Client: The target is a MaoC-like domain-containing protein, and the binder is a 79-residue miniprotein. The two chains to work from are these.
Target: MGVGETVKISRKFSEKDVEKRSNLTGDANPIFLSREFAREVGFDRQLIPGDLLGTIISNILGTKLPGLGTNWLKQEFRFLNPAYVGDEITGKVEITRIRPEKDLVDLKNTCIRSDGTTVLQGKSLVLVKDLQQS
Starting binder: SNTSVFVFIVENNGKPRFVRVTVSDKGIEVSVDGELKKAKSKGPQPFPLTIIIELDPDSIKVTVEKDGKKYEFTFDLDN

Predicted structure:
């Protein structure tokens, strides 16, 4: 594991995925659930809730880079542009700094729509168990 | 209306916590495991919107940056 190491994961969120999120969270905002409503307020179709975009980053951090044993200390999510249900979203995580004596890793994160638009930009500070032993 | 809701499930001291951020015409609301805090802010959520979650052993701090202004919400977790 080293500075500049990068992982990407692409994902689509379906209408059913967003419906399941609404049931879990109680957030029934029609901008996420109704294509007709989204169009009325000026969007092409239903938006992907920003927290779901964050799950692409969380999945990378916890399962890929740095992977198992990663604990969040600080997460920054900057939501720059809307993302739409059905879009293919590519999440990317890159290591920017490693402090092995403190078990700390700094990362920068993005989510990009297939048209190249950045929808999420962020930074992570994480604690990685036993980092100094590697 | 232009209400935005963000829900994060985070881990603090091995315990999952439910963090909810709502930005609407009525302002900003943040809750952690149901404990609710509010701030007044004019207008709905624009792009960009920044949410920062900081996890300390005894607290969660959520910072929302909207329209160049920062709103900080701190939740004590020793309860």
């Amino acid at each position: 594991m080293g500075v500049g190491e990068t992982v990407k994961i692409s994902r689509k969120f379906s209408e059913k995925d967003v419906e399941k999120r609404s049931n879990l969270t109680g957030d029934a905002n029609p901008i996420f659930l109704s294509r007709e409503f989204a169009r009325e307020v000026g969007f092409d179709r239903q938006l992907i809730p920003g927290d779901l975009l964050g799950t692409i980053i969380s999945n990378i951090l916890g399962t890929k880079l740095p992977g198992l044993g990663t604990n969040w200390l600080k997460q920054e999510f900057r939501f720059l542009n809307p993302a739409y249900v059905g879009d293919e979203i590519t999440g990317k995580v890159e290591i920017t700094r490693i402090r092995p004596e403190k078990d700390l890793v700094d990362l920068k994160n993005t989510c990009i729509r297939s048209d190249g638009t950045t929808v999420l930009q962020g930074k992570s500070l994480v604690l990685v168990k036993d980092l100094q032993q590697s | 209306s232009n209400t935005s809701v963000f829900v994060f499930i985070v881990e603090n001291n091995g315990k999952p916590r439910f963090v909810r951020v709502t930005v609407s015409d009525k302002g900003i609301e943040v809750s952690v495991d149901g404990e609710l805090k509010k701030a007044k802010s004019k207008g709905p959520q624009p792009f960009p919107l920044t949410i920062i979650i900081e996890l300390d052993p005894d607290s969660i701090k959520v910072t929302v940056e909207k329209d160049g202004k920062k709103y900080e919400f701190t939740f004590d977790l020793d309860n």
How far can I trust what you say about them?

Consultant: Treat all of it as prediction. The structures and the binding effects are computed, and no laboratory measurement stands behind either.

Client: Where does the starting binder sit on the target?

Consultant: In the model, it lies along the target strand running from L73 to F79. The binder's fifth strand pairs with it backbone to backbone: L49 with F79, I51 with F77, I53 with Q75 and L55 with L73. Between these, the side chains of T50, I52 and E54 rest on the target's K74 and E76. The binder's first strand covers a second patch. There the backbones of T3, V5 and V7 hydrogen-bond to the target's N29, R21 and D51, while F6 lies against G50 and F79, and F8 against D51 and F77. On the binder's second strand, R20 uses its side chain to hydrogen-bond to the backbone of the target's T25. In the loop before strand five, F47 sits among the target's F79, L80, N81 and P82.

Client: Take F to N at position 8 with I to V at position 51. Does this pair reduce the binder's affinity for the target?

Consultant: Yes, predicted affinity seems to decrease, so the starting design remains the running best. F8 rests on the target's D51 and F77, and N8 keeps only slight contact with them. V51 still makes the backbone bond to F77. Nearby, V5 loses its bond to the target's R21, and V7 loses both its contacts. A likely reason is that small, polar asparagine replaces a large aromatic ring beside F77, but the pair doesn't separate the two edits.

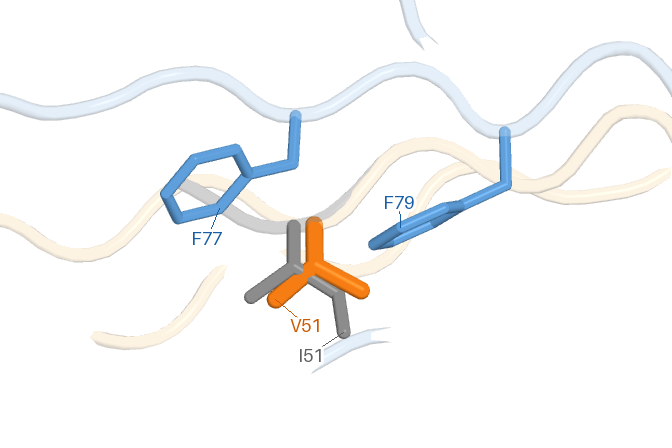
I to V at position 51 on the binder, shown with the target's F77 and F79. These views use one predicted model apiece and draw its polar contacts as dashes; a bond that most other predictions lack is treated as absent in the text.

Client: Next, V to A at position 7 and I to T at position 52. Estimate whether the pair improves, impairs or maintains binding.

Consultant: It likely impairs binding, by the prediction, and the running best stands. V7 touches the target's T25 and bonds through its backbone to D51; A7 keeps the bond but loses T25. T52 still lies on K74 and E76, as I52 does. Alanine's smaller side chain may leave T25 uncovered, though this mutant can't assign the loss to either edit.

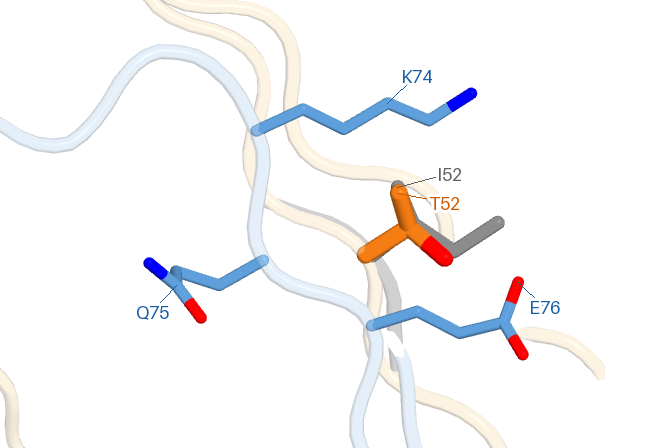
I to T at position 52 on the binder, shown with the target's K74, Q75 and E76.

Client: Were the binder to carry F to Q at position 18 and P to G at position 48, how would it fare against the running best?

Consultant: Likely on par with it, so nothing is carried forward. Position 18, on the second strand, has no steady contact with the target before or after. P48, in the loop, lightly touches R78, F79 and L80; G48 instead forms a backbone-to-backbone hydrogen bond with F79. Meanwhile the neighbouring F47 loses its own contact with F79. One gain and one loss may roughly cancel in the prediction.

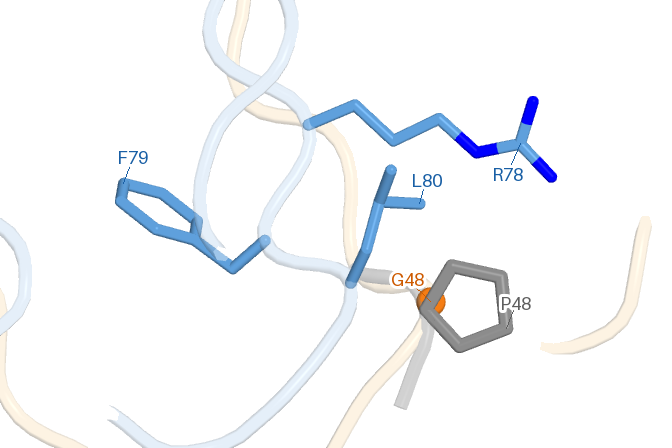
P to G at position 48 on the binder, shown with the target's R78, F79 and L80.

Client: Would L to F at position 55 make the binder better?

Consultant: Probably not; it looks worse in the prediction, and the running best stays. L55 ends the binder's fifth strand, bonding through its backbone to the target's L73 and resting on W72. F55 keeps all of that and touches L73 with its side chain too. So the listed contacts don't explain the drop. Phenylalanine's greater bulk may fit poorly here, but that is only an inference.

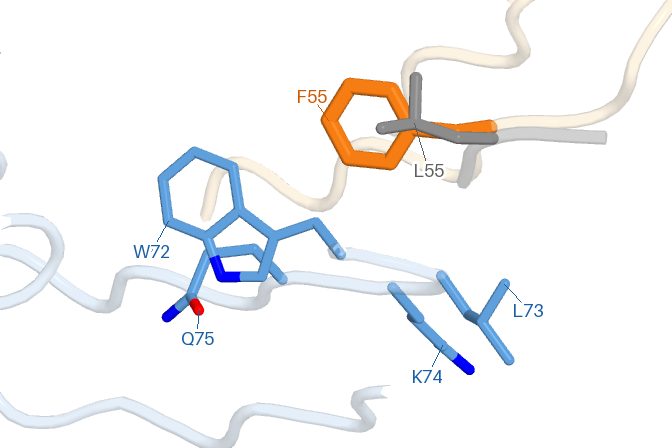
L to F at position 55 on the binder, shown with the target's W72, L73, K74 and Q75.

Client: What about the same L to F at position 55, now joined by R to S at position 20? Does that reduce affinity?

Consultant: Yes, and the predicted decrease is large; the running best is unchanged. R20's side chain holds the backbone of the target's T25, and S20 reaches nothing steadily. V7 also loses its contact with T25. F55 behaves as it does alone. Serine is shorter than arginine and uncharged, so the lost bond plausibly deepens the harm, although the mutant carries both edits.

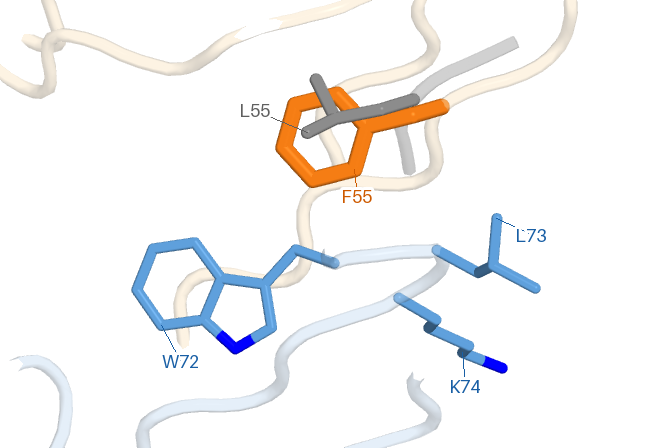
L to F at position 55 on the binder, shown with the target's W72, L73 and K74.

Client: Now F to Y at position 8 with F to L at position 47. Improves, impairs or maintains?

Consultant: Likely impairs, as predicted, so the running best holds its place. On the first strand, Y8 still lies against the target's D51 and F77. In the loop, L47 still meets F79, L80, N81 and P82. The contact partners are identical before and after, so they don't explain the result. The smaller, non-aromatic leucine may fill its pocket less well, or the added hydroxyl of Y8 may be unwelcome; the pair can't tell us which.

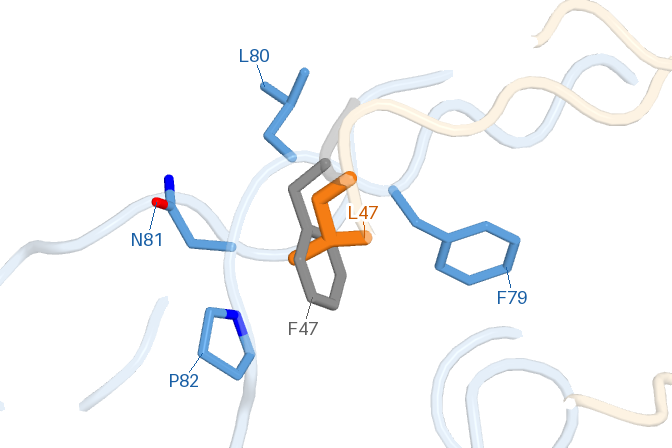
F to L at position 47 on the binder, shown with the target's F79, L80, N81 and P82.

Client: Were the binder to carry D to E at position 56, how would it compare with the running best?

Consultant: Likely on par, by the prediction, and the edit isn't adopted. Position 56 lies just past L55 on the fifth strand, and neither D56 nor E56 has steady contact with the target. The edit also keeps the negative charge and adds only a little length, so a flat result is unsurprising.

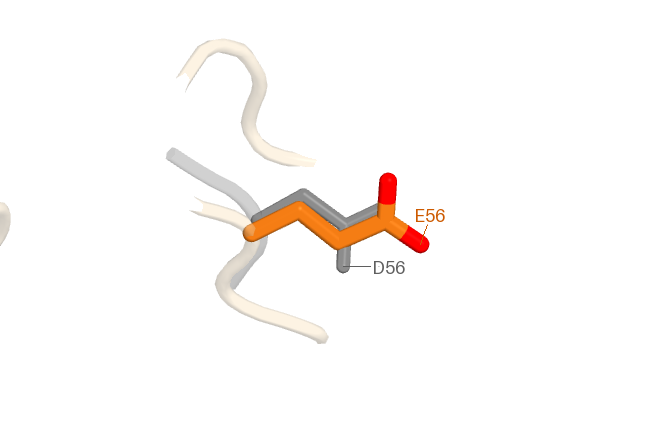
D to E at position 56 on the binder, with no target residue close enough to be drawn.

Client: Would F to K at position 47 together with P to F at position 48 make the binder better?

Consultant: Probably not; it looks much worse in the prediction, and the running best stays. F47 is surrounded by the target's F79, L80, N81 and P82, whereas K47 has only a faint contact with F79. F48 does gain a contact with L80, but that doesn't rescue the mutant. A charged lysine is probably a poor substitute for an aromatic ring among largely nonpolar neighbours. Still, the two edits arrive together, so the blame can't be divided with certainty.

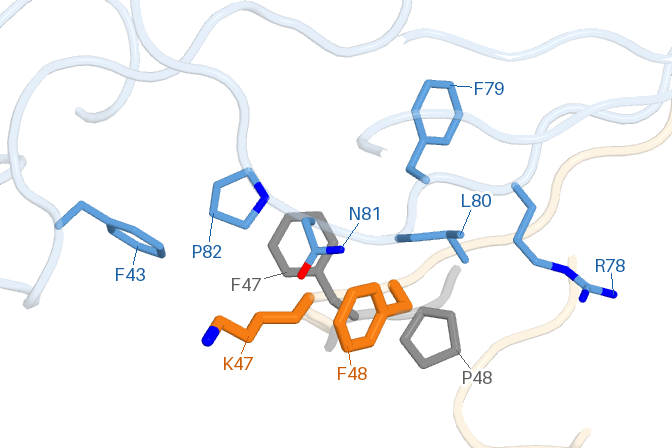
F to K at position 47 and P to F at position 48 on the binder, shown with the target's F43, R78, F79, L80, N81 and P82.

Client: Does L to M at position 49 reduce affinity?

Consultant: Yes, with a large predicted decrease; the running best is kept. L49 opens the fifth strand and pairs backbone to backbone with the target's F79. For M49, the modelled complex is too uncertain to read contacts from, so we can't say which ones change. Methionine is also nonpolar but more flexible, which may matter here, though the contacts can't confirm it.

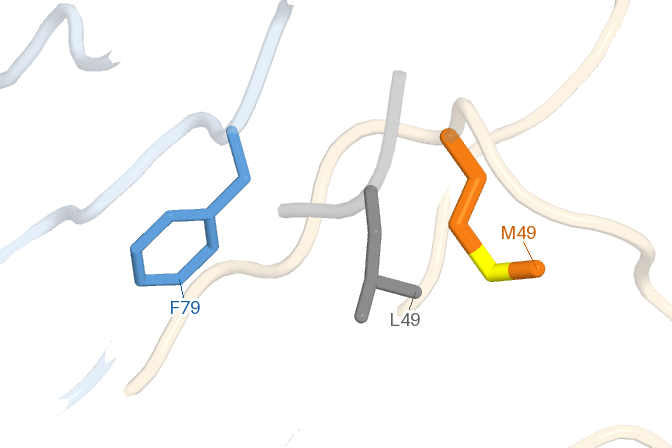
L to M at position 49 on the binder, laid onto the earlier design's pose and shown with the target's F79.

Client: And L to F at that same position 49? Estimate its effect.

Consultant: It likely impairs binding, again a prediction, and the running best doesn't move. F49 keeps the backbone pairing with the target's F79 and adds side-chain contact with the same residue. An extra contact therefore doesn't bring a better prediction. Leucine may simply be the better size here, as phenylalanine is bulkier.

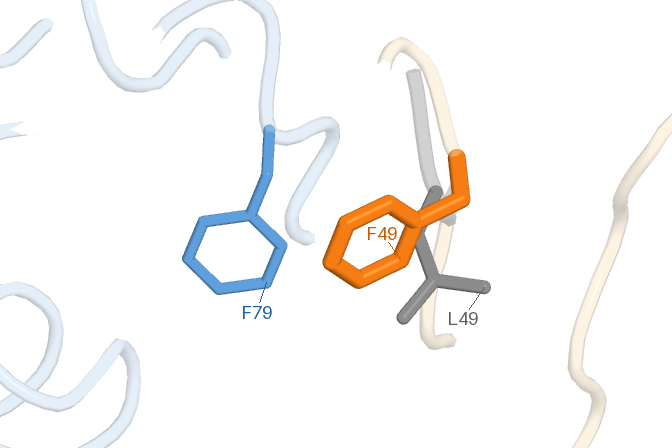
L to F at position 49 on the binder, shown with the target's F79.

Client: Were the binder to carry T to S at position 3, how would it fare beside the running best?

Consultant: Likely on par with it, in the prediction, so T3 stays. This residue sits in the loop leading into the first strand, and its backbone bonds to the target's N29. S3 makes the same bond. Because the contact comes from the backbone, trimming the side chain by a methyl group plausibly costs little.

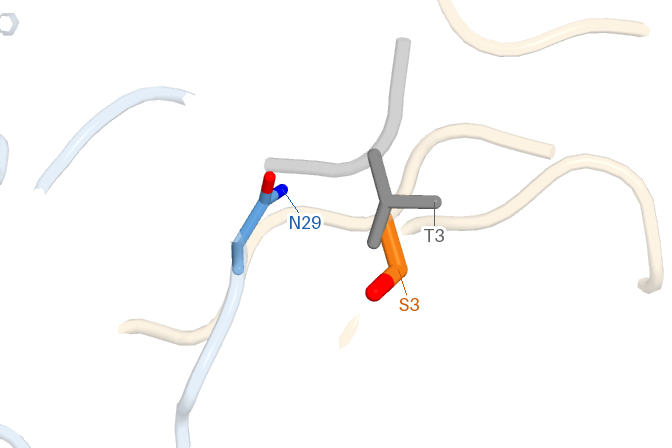
T to S at position 3 on the binder, shown with the target's N29.

Client: Would S to T at position 4 with F to Y at position 6 make it better?

Consultant: Probably, yes; the predicted gain is plain, and this mutant becomes the running best. Both residues are on the first strand. S4 grazes the target's N29, and T4 grazes N29 and F32. Y6 keeps F6's place against G50 and F79. Tyrosine preserves the aromatic ring while adding a polar hydroxyl, and threonine adds a little nonpolar surface; either could help. The edits aren't tested apart, so the credit is shared.

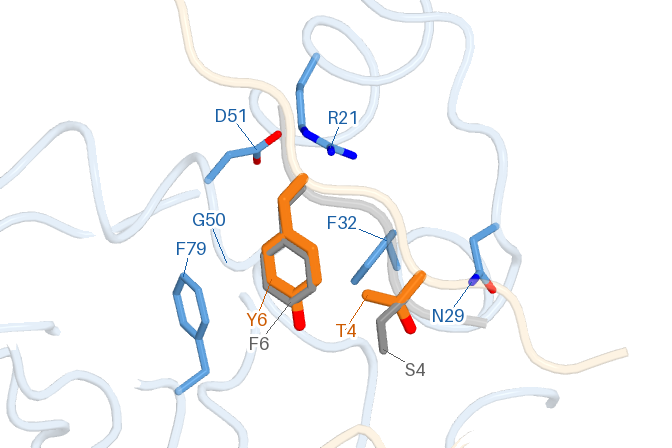
S to T at position 4 and F to Y at position 6 on the binder, shown with the target's R21, N29, F32, G50, D51 and F79.

Client: On that new running best, does L to Y at position 55 reduce affinity?

Consultant: Yes, predicted affinity seems to decrease, and the edit isn't carried forward. Y55 retains the backbone pairing with the target's L73 but loses L55's contact with W72. Elsewhere, the binder's N12 gains a side-chain bond to the backbone of W72, which doesn't make up the difference. As with phenylalanine here, the larger aromatic side chain may fit less well than leucine.

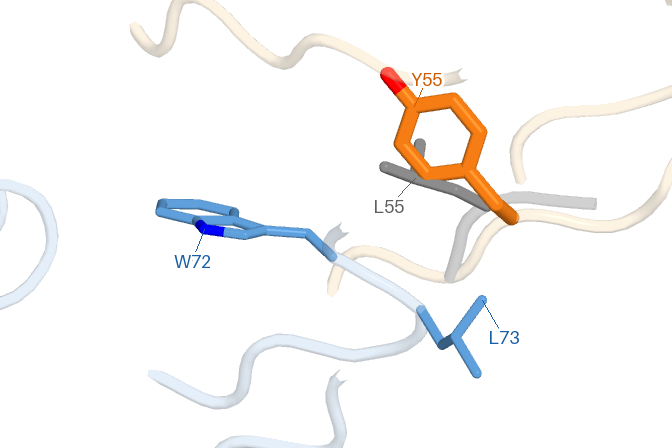
L to Y at position 55 on the binder, shown with the target's W72 and L73.

Client: Then F to N at position 8, this time alone. Improves, impairs or maintains?

Consultant: It likely impairs binding, and by a large predicted margin, so the running best remains. In this background F8 lies against the target's F77, and N8 has no steady contact at all. The surroundings shift too: Y6 gives up G50 for D27 and D51, T3 loses its bond to N29, and V5 loses D27. P48 gains L80. With no second edit involved, the harm belongs to N8, probably because a small polar group can't replace the ring beside F77.

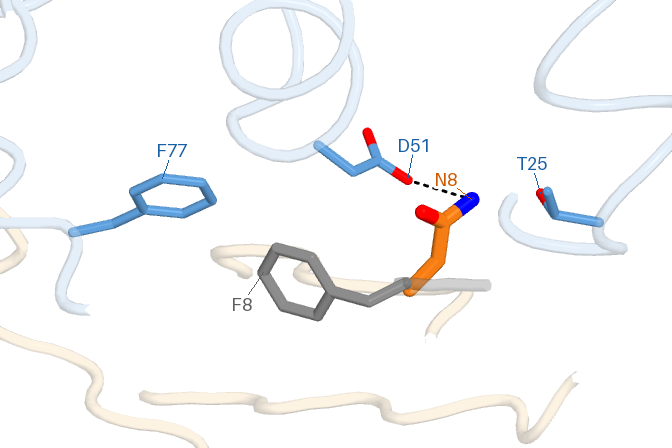
F to N at position 8 on the binder, shown with the target's T25, D51 and F77.

Client: Were the binder to carry I to T at position 52 and K to R at position 66, how would it fare against the running best?

Consultant: Likely better, by a plain predicted margin, and it takes over as the running best. T52, mid-strand, stays on the target's K74 and E76 just as I52 does. Position 66, on the sixth strand, has no steady target contact before or after, and K to R keeps the positive charge. In the loop, P46 gains contact with F43. Threonine's polar hydroxyl may suit the charged pair K74 and E76 better than isoleucine, but the two edits are not separated.

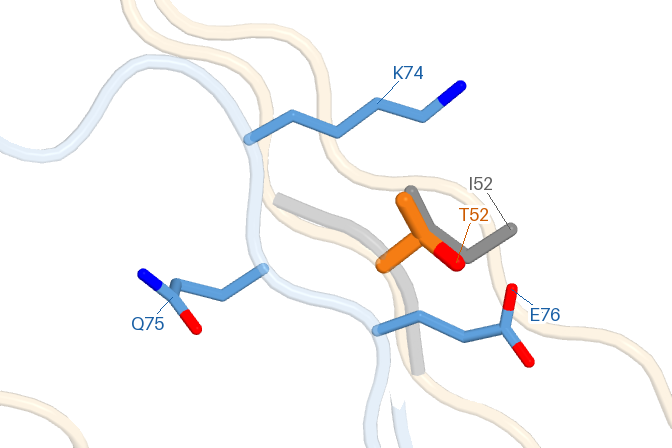
I to T at position 52 on the binder, shown with the target's K74, Q75 and E76.

Client: Would S to E at position 59 improve on that?

Consultant: Probably not; it looks unchanged in the prediction, and the running best stays. Position 59 is on the sixth strand, and neither S59 nor E59 has steady contact with the target. The edit adds a negative charge, but apparently too far from the target to matter much.

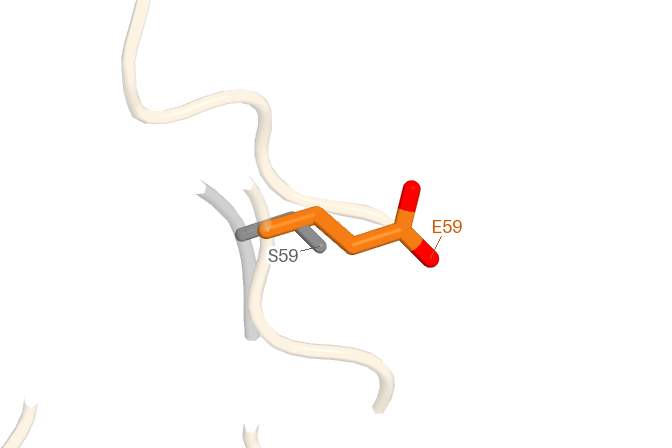
S to E at position 59 on the binder, with no target residue close enough to be drawn.

Client: Does F to E at position 18 reduce affinity?

Consultant: No, predicted affinity seems to increase, plainly, and this mutant becomes the running best. Position 18 is on the second strand, and neither F18 nor E18 has steady contact with the target. The contacts therefore don't explain the gain. Swapping a greasy ring for a charged side chain may help the binder itself, for instance its solubility or folding, but that is a guess.

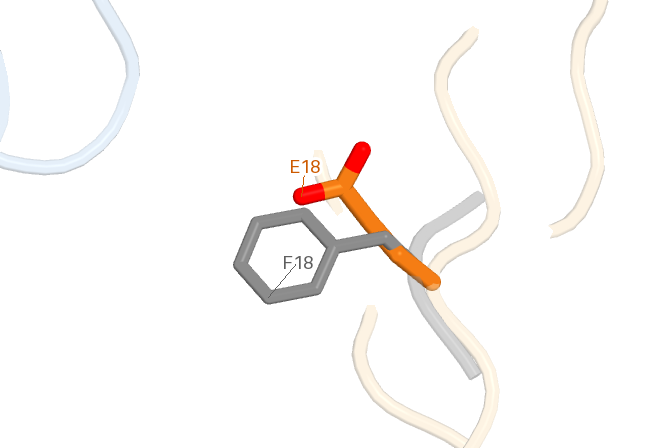
F to E at position 18 on the binder, with no target residue close enough to be drawn.

Client: Estimate the effect of T to Q at position 3 with V to H at position 7.

Consultant: It likely maintains binding, by the prediction, so neither edit is adopted. Q3 keeps the backbone bond to the target's N29. H7 keeps both the backbone bond to D51 and the side-chain contact with T25. With every listed contact at the two positions preserved, a level result makes sense.

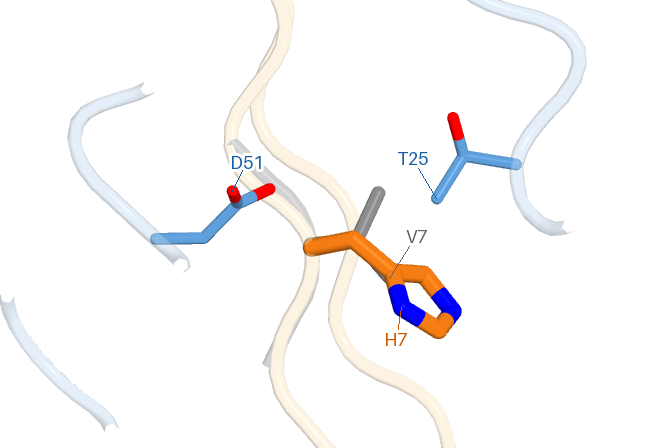
V to H at position 7 on the binder, shown with the target's T25 and D51.

Client: And P to K at position 48 with L to F at position 55: how would that fare beside the running best?

Consultant: Likely much worse, as predicted, and the running best is retained. K48 gains contact with the target's L80, but its neighbour F47 loses F79, L80 and N81. F55 again keeps W72 and L73 and adds side-chain contact with L73. The long, charged lysine may disturb F47's place, though F55 is present too and the harm can't be split between them.

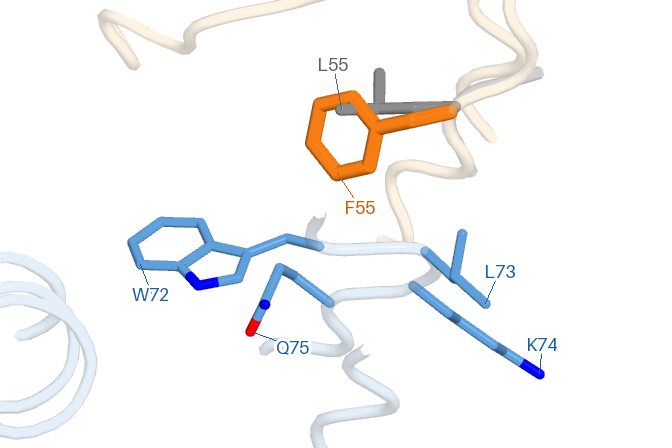
L to F at position 55 on the binder, shown with the target's W72, L73, K74 and Q75.

Client: So which design finishes as the overall best?

Consultant: The one carrying S to T at position 4, F to Y at position 6, F to E at position 18, I to T at position 52 and K to R at position 66. Its predicted advantage over the starting binder is large, and its modelled interface is confident.
Final binder: SNTTVYVFIVENNGKPREVRVTVSDKGIEVSVDGELKKAKSKGPQPFPLTITIELDPDSIKVTVERDGKKYEFTFDLDN

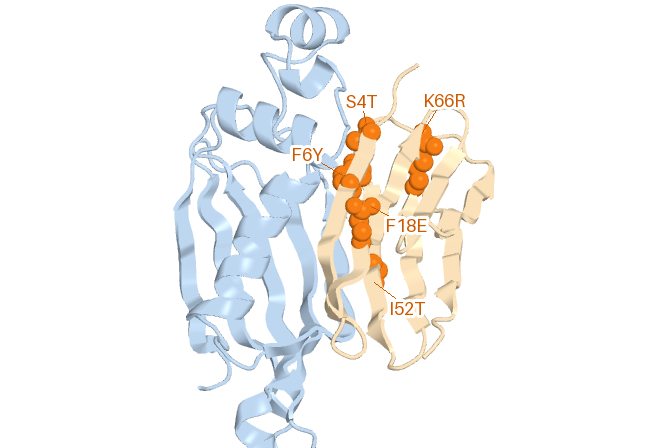
The whole final complex, with the target in pale blue, the binder in pale orange, and the side chains that differ from the start as orange spheres.

Client: What, then, does this target want from a binder?

Consultant: The predictions favor a fifth strand that pairs along the target's L73 to F79, with leucine at both ends. At position 49, M and F both look worse; at 55, F and Y do, even where contacts are kept or added. Between them, position 52 lies over K74 and E76 and appears to accept threonine, though that edit is never tested alone.

On the first strand, keep phenylalanine at position 8 against F77; asparagine alone is strongly disfavored. An aromatic residue suits position 6, where tyrosine belongs to an improving pair. Position 7 seems to need enough side chain to reach T25: H holds level in a pair, while A appears in a losing one. Position 3 works through its backbone and tolerates S, and probably Q.

Keep arginine at position 20 for its bond to T25, and phenylalanine at position 47 among F79, L80, N81 and P82. The evidence for both comes from paired edits, so it is suggestive. Avoid lysine in that loop, at 47 or 48, with the same caution.

Away from the contacts, small changes at 56 and 59 do little, yet E at 18 helps for reasons the interface doesn't show. The broadest lesson is that an added contact is no guarantee of a better predicted binder: size and polarity have to suit the spot.